# Shaping a minibinder's interface with CtsR

The target is the bacterial transcriptional regulator CtsR: MARLVDVIEMMIKEMLDENDGSATISRSSLAERANCVPSQITYVLSTRFSPGNGYIVESRRGGGGQITITRVQHLSKRDYIRSVLDSVGDDLTQQQAKTLLQNTVACGAISAREGTAVMAAVSDRALAKVDTDIRSVVRADVFKNAMLGLMLD

The starting design is a minibinder of 70 residues: SVFGSLSKVMEELFEKNPEVIQYMIKLVNNPDLSIEETKKELEKEAKKYGVEMTEEEALWFILFLWGDDQ

The site on CtsR is mostly helical. One stretch presents Gln94, Lys98, Leu101, Gln102, Val105 and Ala106, and another presents Ala112, Arg113, Gly115, Thr116, Met119 and Ala120. Loops add Ser111, Ser123 and Arg125.

Every structure and outcome here reflects how a prediction model sees the interface, and none comes from a laboratory measurement. Each variant is built on the current lead, the best design so far, and compared with it.

## The binder's fourth helix and tail

What does W66D do in the loop that forms the binder's tail? It is predicted to impair binding. Neither the starting design nor this variant can be placed reliably on CtsR, so contacts cannot explain the cost of trading a large aromatic ring for a small acid.

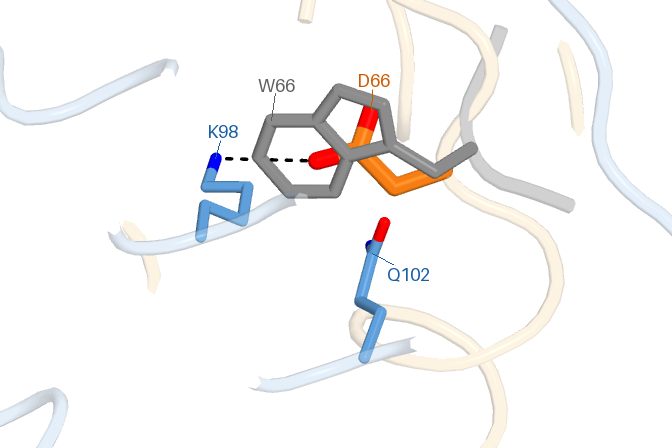
W66D is shown near target Lys98 and Gln102, with the old binder laid onto the new pose, the old side chain gray, the new one orange and target residues blue. Throughout, dashed lines are the polar contacts of just the one model drawn; the description keeps to bonds found in a majority of the models.

How does L59V, in the binder's fourth helix, fare? This substitution is also predicted to impair binding, and the binder's placement stays uncertain. Valine is shorter than leucine and less comfortable in a helix, either of which might matter.

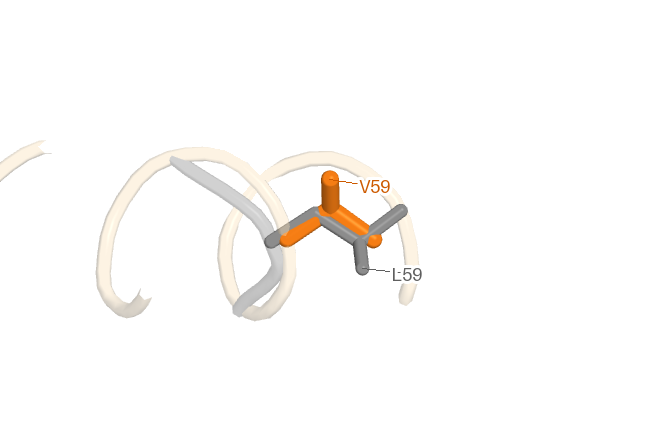
L59V is shown with the old binder laid onto the new pose and no target residue close enough to draw.

What about L59Y at the same position? It is predicted to improve binding greatly, and this variant becomes the current lead. The binder now takes up a well-defined position, with its Tyr59 lying against target Ala112, Arg113 and Thr116, hydrogen bonding to Arg113 and sharing a backbone hydrogen bond with Thr116. A broad ring with a polar tip probably suits this partly polar surface better than leucine does.

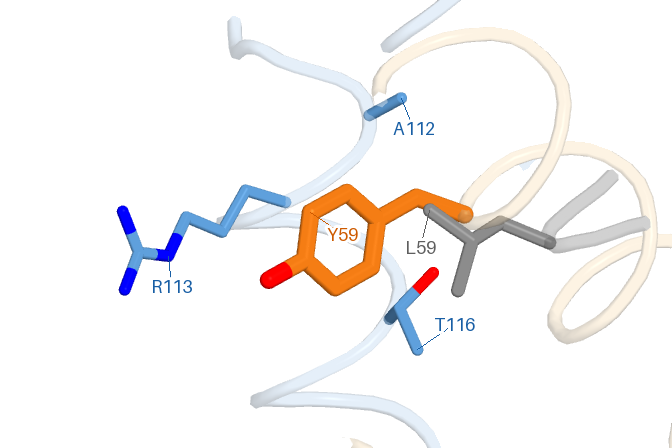
L59Y appears beside target Ala112, Arg113 and Thr116.

What happens when D68Q removes a charge from the binder's tail? The change is predicted to impair binding. Binder Asp68 sits near the like charge of target Asp6 but forms a salt bridge with target Lys98. Glutamine touches Asp6 and hydrogen bonds to it while giving up the bridge, which suggests that the attraction to Lys98 outweighs the repulsion. Binder Trp60 and Phe64 also lose contacts.

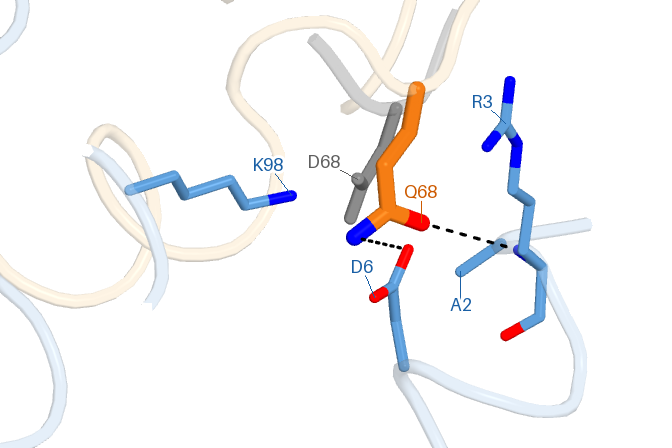
D68Q is drawn among target Ala2, Arg3, Asp6 and Lys98.

How does the fourth helix respond to L63F? This substitution is predicted to impair binding severely. Binder Leu63 nestles against target Leu101, Gln102 and Met119, spanning both helical stretches of the site, whereas the variant has no dependable placement. Both side chains are hydrophobic, so the likely difficulty is fitting a larger, rigid ring into that space.

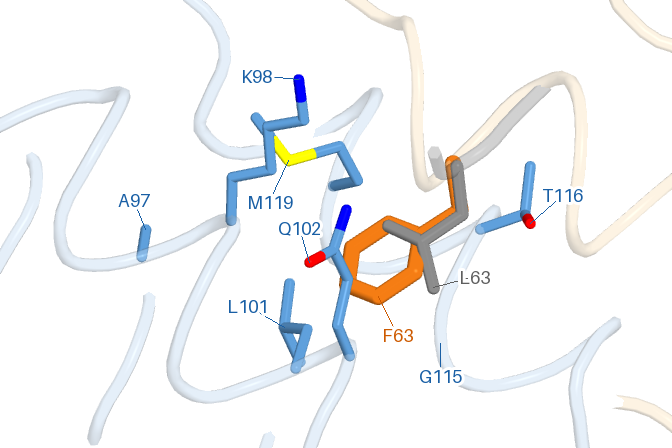
L63F is laid onto the earlier design's pose, among target residues including Leu101, Gln102, Gly115 and Met119.

## The binder's second helix

What is the effect of V28W? Binding is predicted to be greatly impaired. Binder Val28 shares a backbone hydrogen bond with target Arg125, which tryptophan only grazes. The binder shifts, its Trp66 loses contact with Arg125, and its Asp68 loses the bridge to target Lys98. The extra bulk seems to displace the tail, and new contacts from binder Glu56 and Phe64 do not compensate.

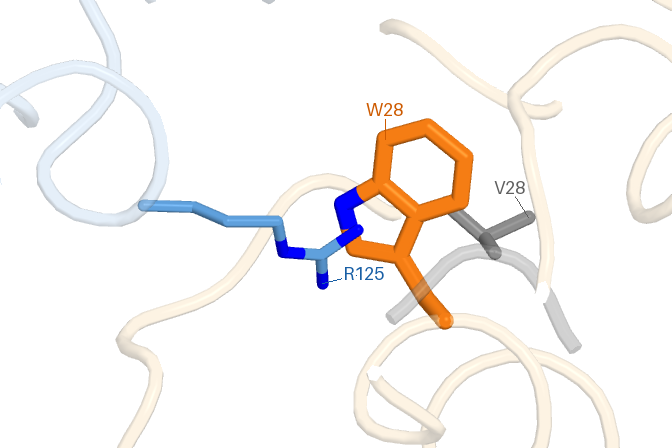
V28W is shown next to target Arg125.

Does Q22K make a difference? Predicted binding is essentially unchanged, so the current lead keeps Gln22. That glutamine only brushes target Arg3, and lysine finds no lasting partner. Elsewhere, binder Trp60 and Phe64 lose the same contacts as with D68Q, which supports the salt bridge as the reason for that earlier setback.

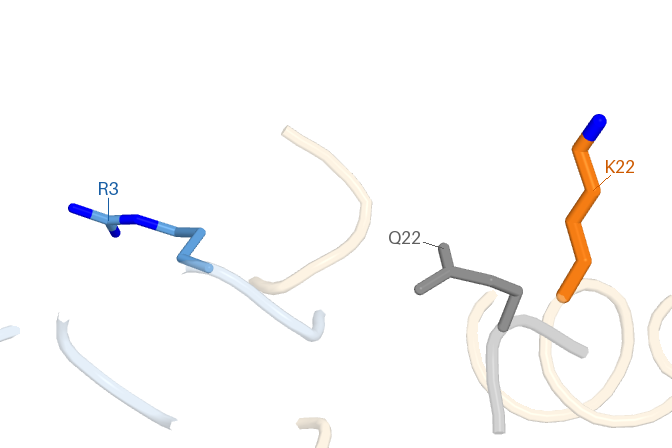
Q22K is shown with target Arg3.

## Along the fourth helix and into the tail

What does Y59A do to the current lead? It is predicted to impair binding sharply. The packing and hydrogen bonds of binder Tyr59 around target Ala112, Arg113 and Thr116 give way to an uncertain arrangement. Alanine favors helices, so the missing ring is the likelier cause, in keeping with the poor showing of leucine and valine here.

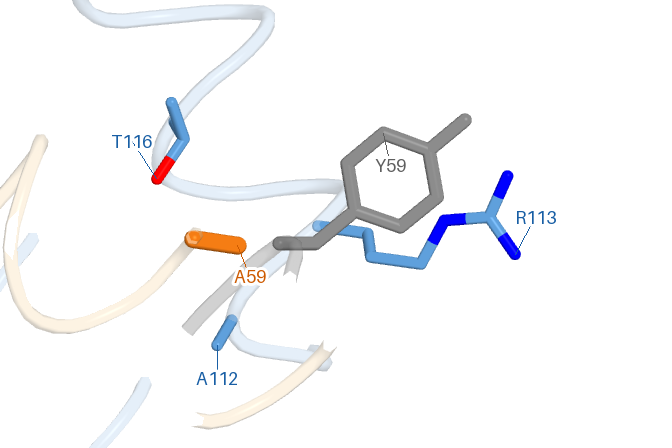
Y59A is drawn with target Ala112, Arg113 and Thr116.

How does G67D in the binder's tail compare? It leaves predicted binding about the same and is not kept. Glycine and aspartate both just reach target Gln94. Although a few neighboring contacts rearrange, this position seems peripheral enough to accept a charge without benefiting from it.

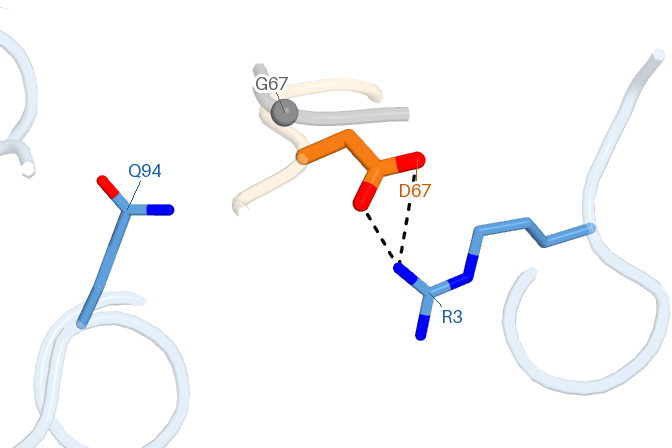
G67D appears near target Arg3 and Gln94.

What follows from L65F at the end of the fourth helix? It is predicted to improve binding and joins L59Y in the current lead. Binder Leu65 skims target Lys98, and phenylalanine only skims Lys98 and Asp6, so the benefit may be indirect. Binder Leu63 now reaches target Val105, binder Phe64 gains a backbone hydrogen bond with target Gln102, and binder Glu56 bonds to the backbone of target Ala112. The helix may be seated better, even though its Trp60 leaves target Ala106 and Ala112.

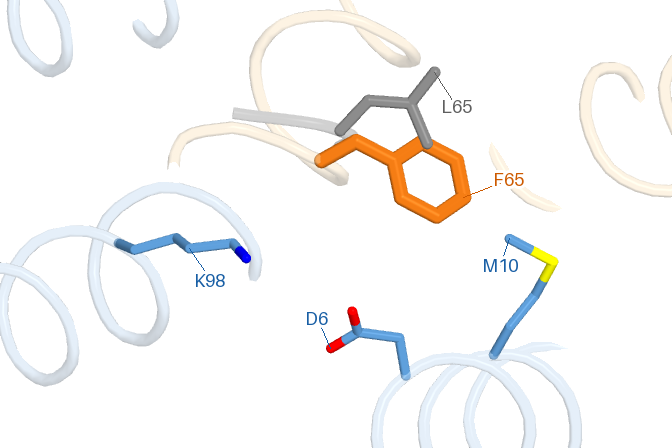
L65F is shown with target Asp6, Met10 and Lys98.

## Facing the target's N-terminal region

What does F3M change in the binder's first helix? Predicted binding holds steady, and Phe3 stays. The ring rests on target Met10, Lys13 and Glu14, while methionine keeps only Lys13 and binder Trp60 regains target Ala112. Broad coverage of this N-terminal patch appears to be dispensable.

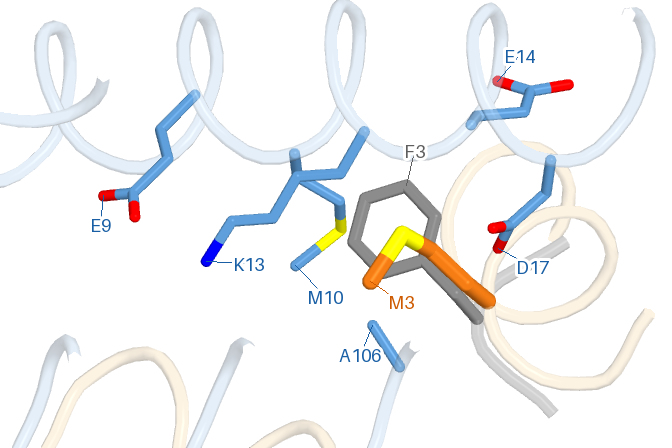
F3M is drawn with target residues including Met10, Lys13 and Glu14.

And F64Q, in the fourth helix? It has no clear effect on predicted binding and is not carried forward. Binder Phe64 lies against target Asp6 and Met10 and has backbone hydrogen bonds with target Lys98 and Gln102. Glutamine retains only the Lys98 bond, and binder Leu63 loses target Val105. The ring apparently contributes little overall, despite its contacts.

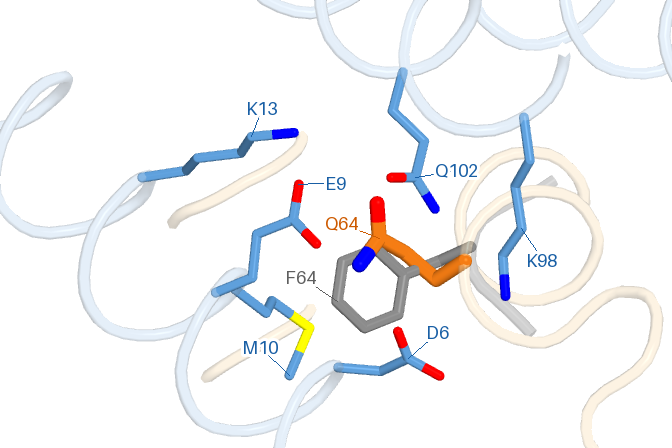
F64Q appears among target residues including Asp6, Met10, Lys98 and Gln102.

## Around target Thr116 and Arg125

Does P31E, in the loop after the binder's second helix, matter? Binding is predicted to stay much the same, so proline remains. Glutamate settles against target Arg125, which proline hardly reaches, but the opposite charges form no salt bridge. Added contacts from binder Ser1, Phe3 and Asp68 bring no evident benefit either.

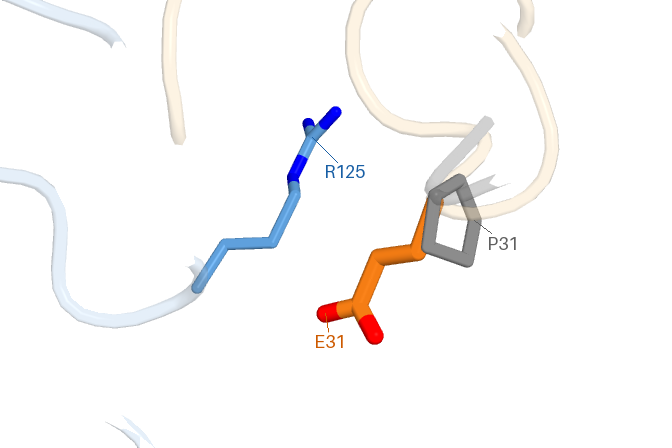
P31E is shown beside target Arg125.

What comes of I25L + I62G, in the second and fourth helices? The pair is predicted to impair binding heavily. Binder Ile25 has only a glancing contact with target Arg3, while binder Ile62 sits against target Thr116, and the variant cannot be placed with confidence. Glycine removes a packing side chain and tends to loosen helices, making it a plausible cause, but neither substitution is tested alone.

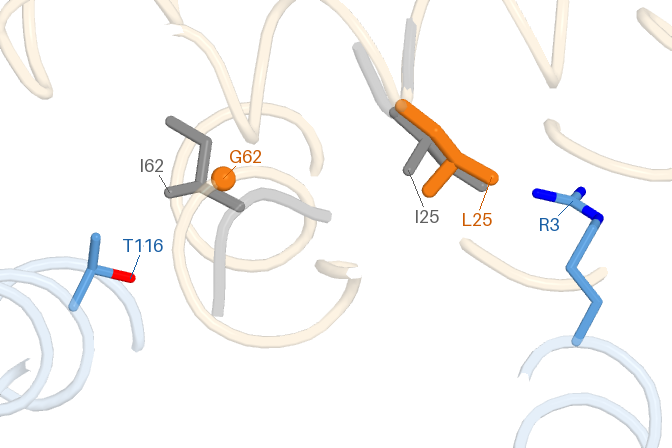
I25L + I62G is laid onto the earlier design's pose, with target Arg3 and Thr116.

How does N29W + W66N, in the second helix and tail, turn out? A large impairment of binding is predicted. Binder Asn29 lightly touches target Arg125, whereas binder Trp66 spreads over target Met119, Ala120, Ser123 and Arg125 and has a backbone hydrogen bond with Lys98. With both replaced, no reliable complex emerges. Lost ring surface at position 66, added bulk at position 29, or both could be responsible.

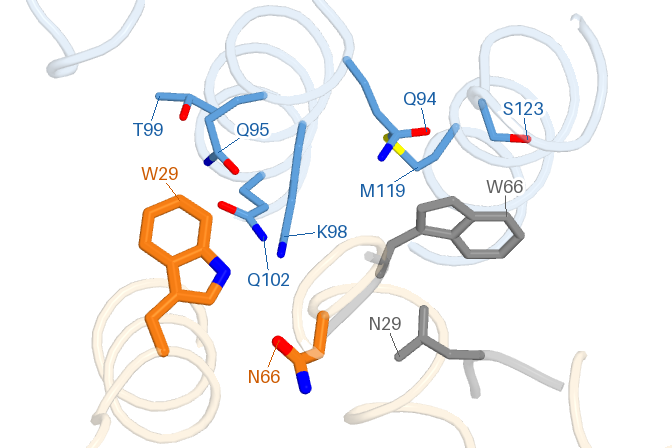
N29W + W66N is drawn with target residues including Lys98, Met119 and Ser123.

## The two ends of the binder

What does S1R do at the binder's N-terminus? Predicted binding scarcely moves, and the current lead is retained. Serine hydrogen bonds to target Asp17, while arginine makes no persistent contact despite its complementary charge. A bond at a presumably mobile chain end may be worth little.

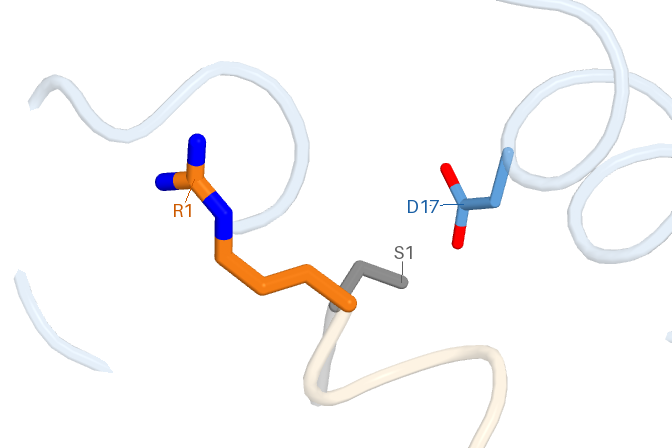
S1R is shown with target Asp17.

How does W66D behave now that the binder carries Tyr59 and Phe65? It is predicted to impair binding drastically. Binder Trp66 covers the target patch of Met119, Ala120, Ser123 and Arg125, but with aspartate the whole placement becomes uncertain. This single substitution isolates the importance of Trp66. A short acid probably cannot replace that broad surface, even with an arginine nearby.

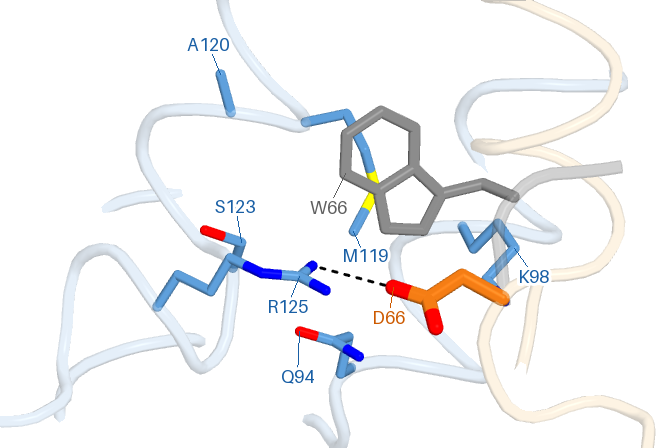
W66D appears with target Gln94, Lys98, Met119, Ala120, Ser123 and Arg125.

## Across the site, from target Gln102 to Arg125

What happens with W60A + F64M in the fourth helix? Together they are predicted to improve binding greatly, and both enter the current lead. Binder Trp60 leans on target Gln102 and Val105, whereas alanine merely grazes target Ala112. Binder Met64 gives up the ring's contacts with target Asp6 and Met10 but keeps the backbone hydrogen bonds with Lys98 and Gln102.

The binder also shifts, bringing its Phe3 onto target Gln102, Val105 and Ala106. Removing bulk may let Phe3 fit where the tryptophan lay, although neither substitution can be credited separately.

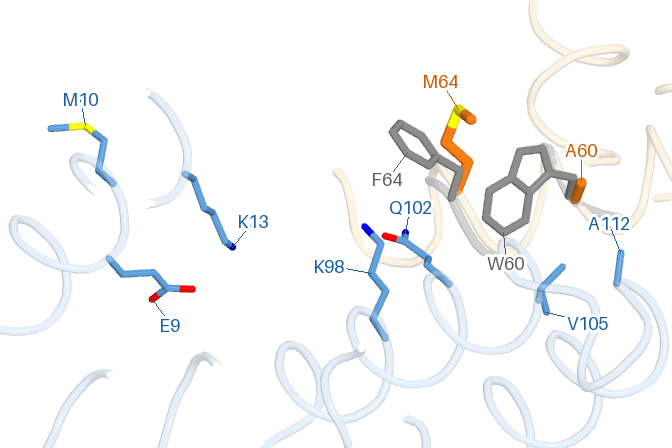
W60A + F64M is shown with target residues including Met10, Lys98, Gln102, Val105 and Ala112.

What does P31Y do in the loop after the second helix? It is predicted to impair binding. Tyrosine lies against target Arg125, which proline only brushes, and the binder moves, gaining contacts with target Met10 and Asp17. Glutamate reaches Arg125 without penalty in the earlier lead, so the ring's bulk or the shift may be responsible. The added contacts alone do not explain the result.

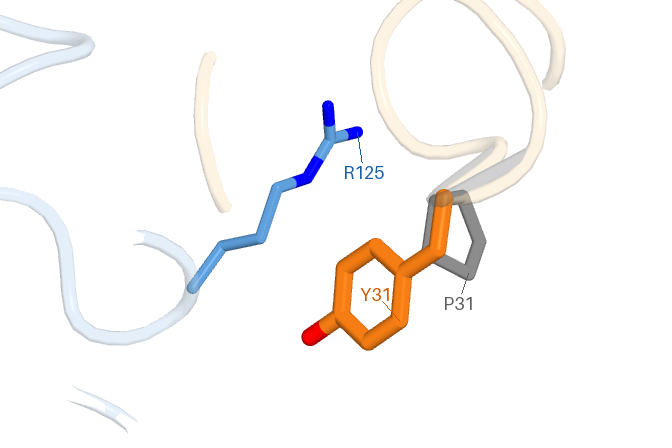
P31Y is shown near target Arg125, with the old binder laid onto the new pose.

## The whole interface

The best design overall carries L59Y + W60A + F64M + L65F and is predicted to bind far better than the start: SVFGSLSKVMEELFEKNPEVIQYMIKLVNNPDLSIEETKKELEKEAKKYGVEMTEEEAYAFILMFWGDDQ

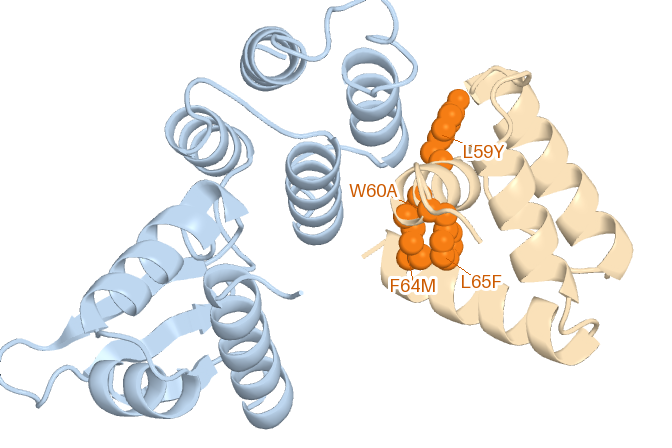
The final complex shows the target in pale blue and the binder in pale orange, with side chains that differ from the start as orange spheres.

What does CtsR want from a binder? The predictions favor an interface carried by the binder's fourth helix and tail. They call for tyrosine at position 59 against target Ala112, Arg113 and Thr116, leucine at 63 between target Leu101 and Met119, tryptophan at 66 over the target patch from Met119 to Arg125, and an acid at 68 facing target Lys98.

Around that core, they favor compact Val28 beside target Arg125, Phe65 at the end of the binder's fourth helix, and Ala60 paired with Met64, with binder Phe3 covering target Val105 and Ala106. Binder Ile62, against target Thr116, is probably worth keeping too. Binder positions 1, 22 and 67 tolerate the substitutions tried.

The predictions argue against smaller aliphatic residues at binder position 59, aspartate at 66, loss of the charge at 68, and aromatic bulk at 28, 31 or 63. They favor large rings only where the target appears to offer both room and a matching surface.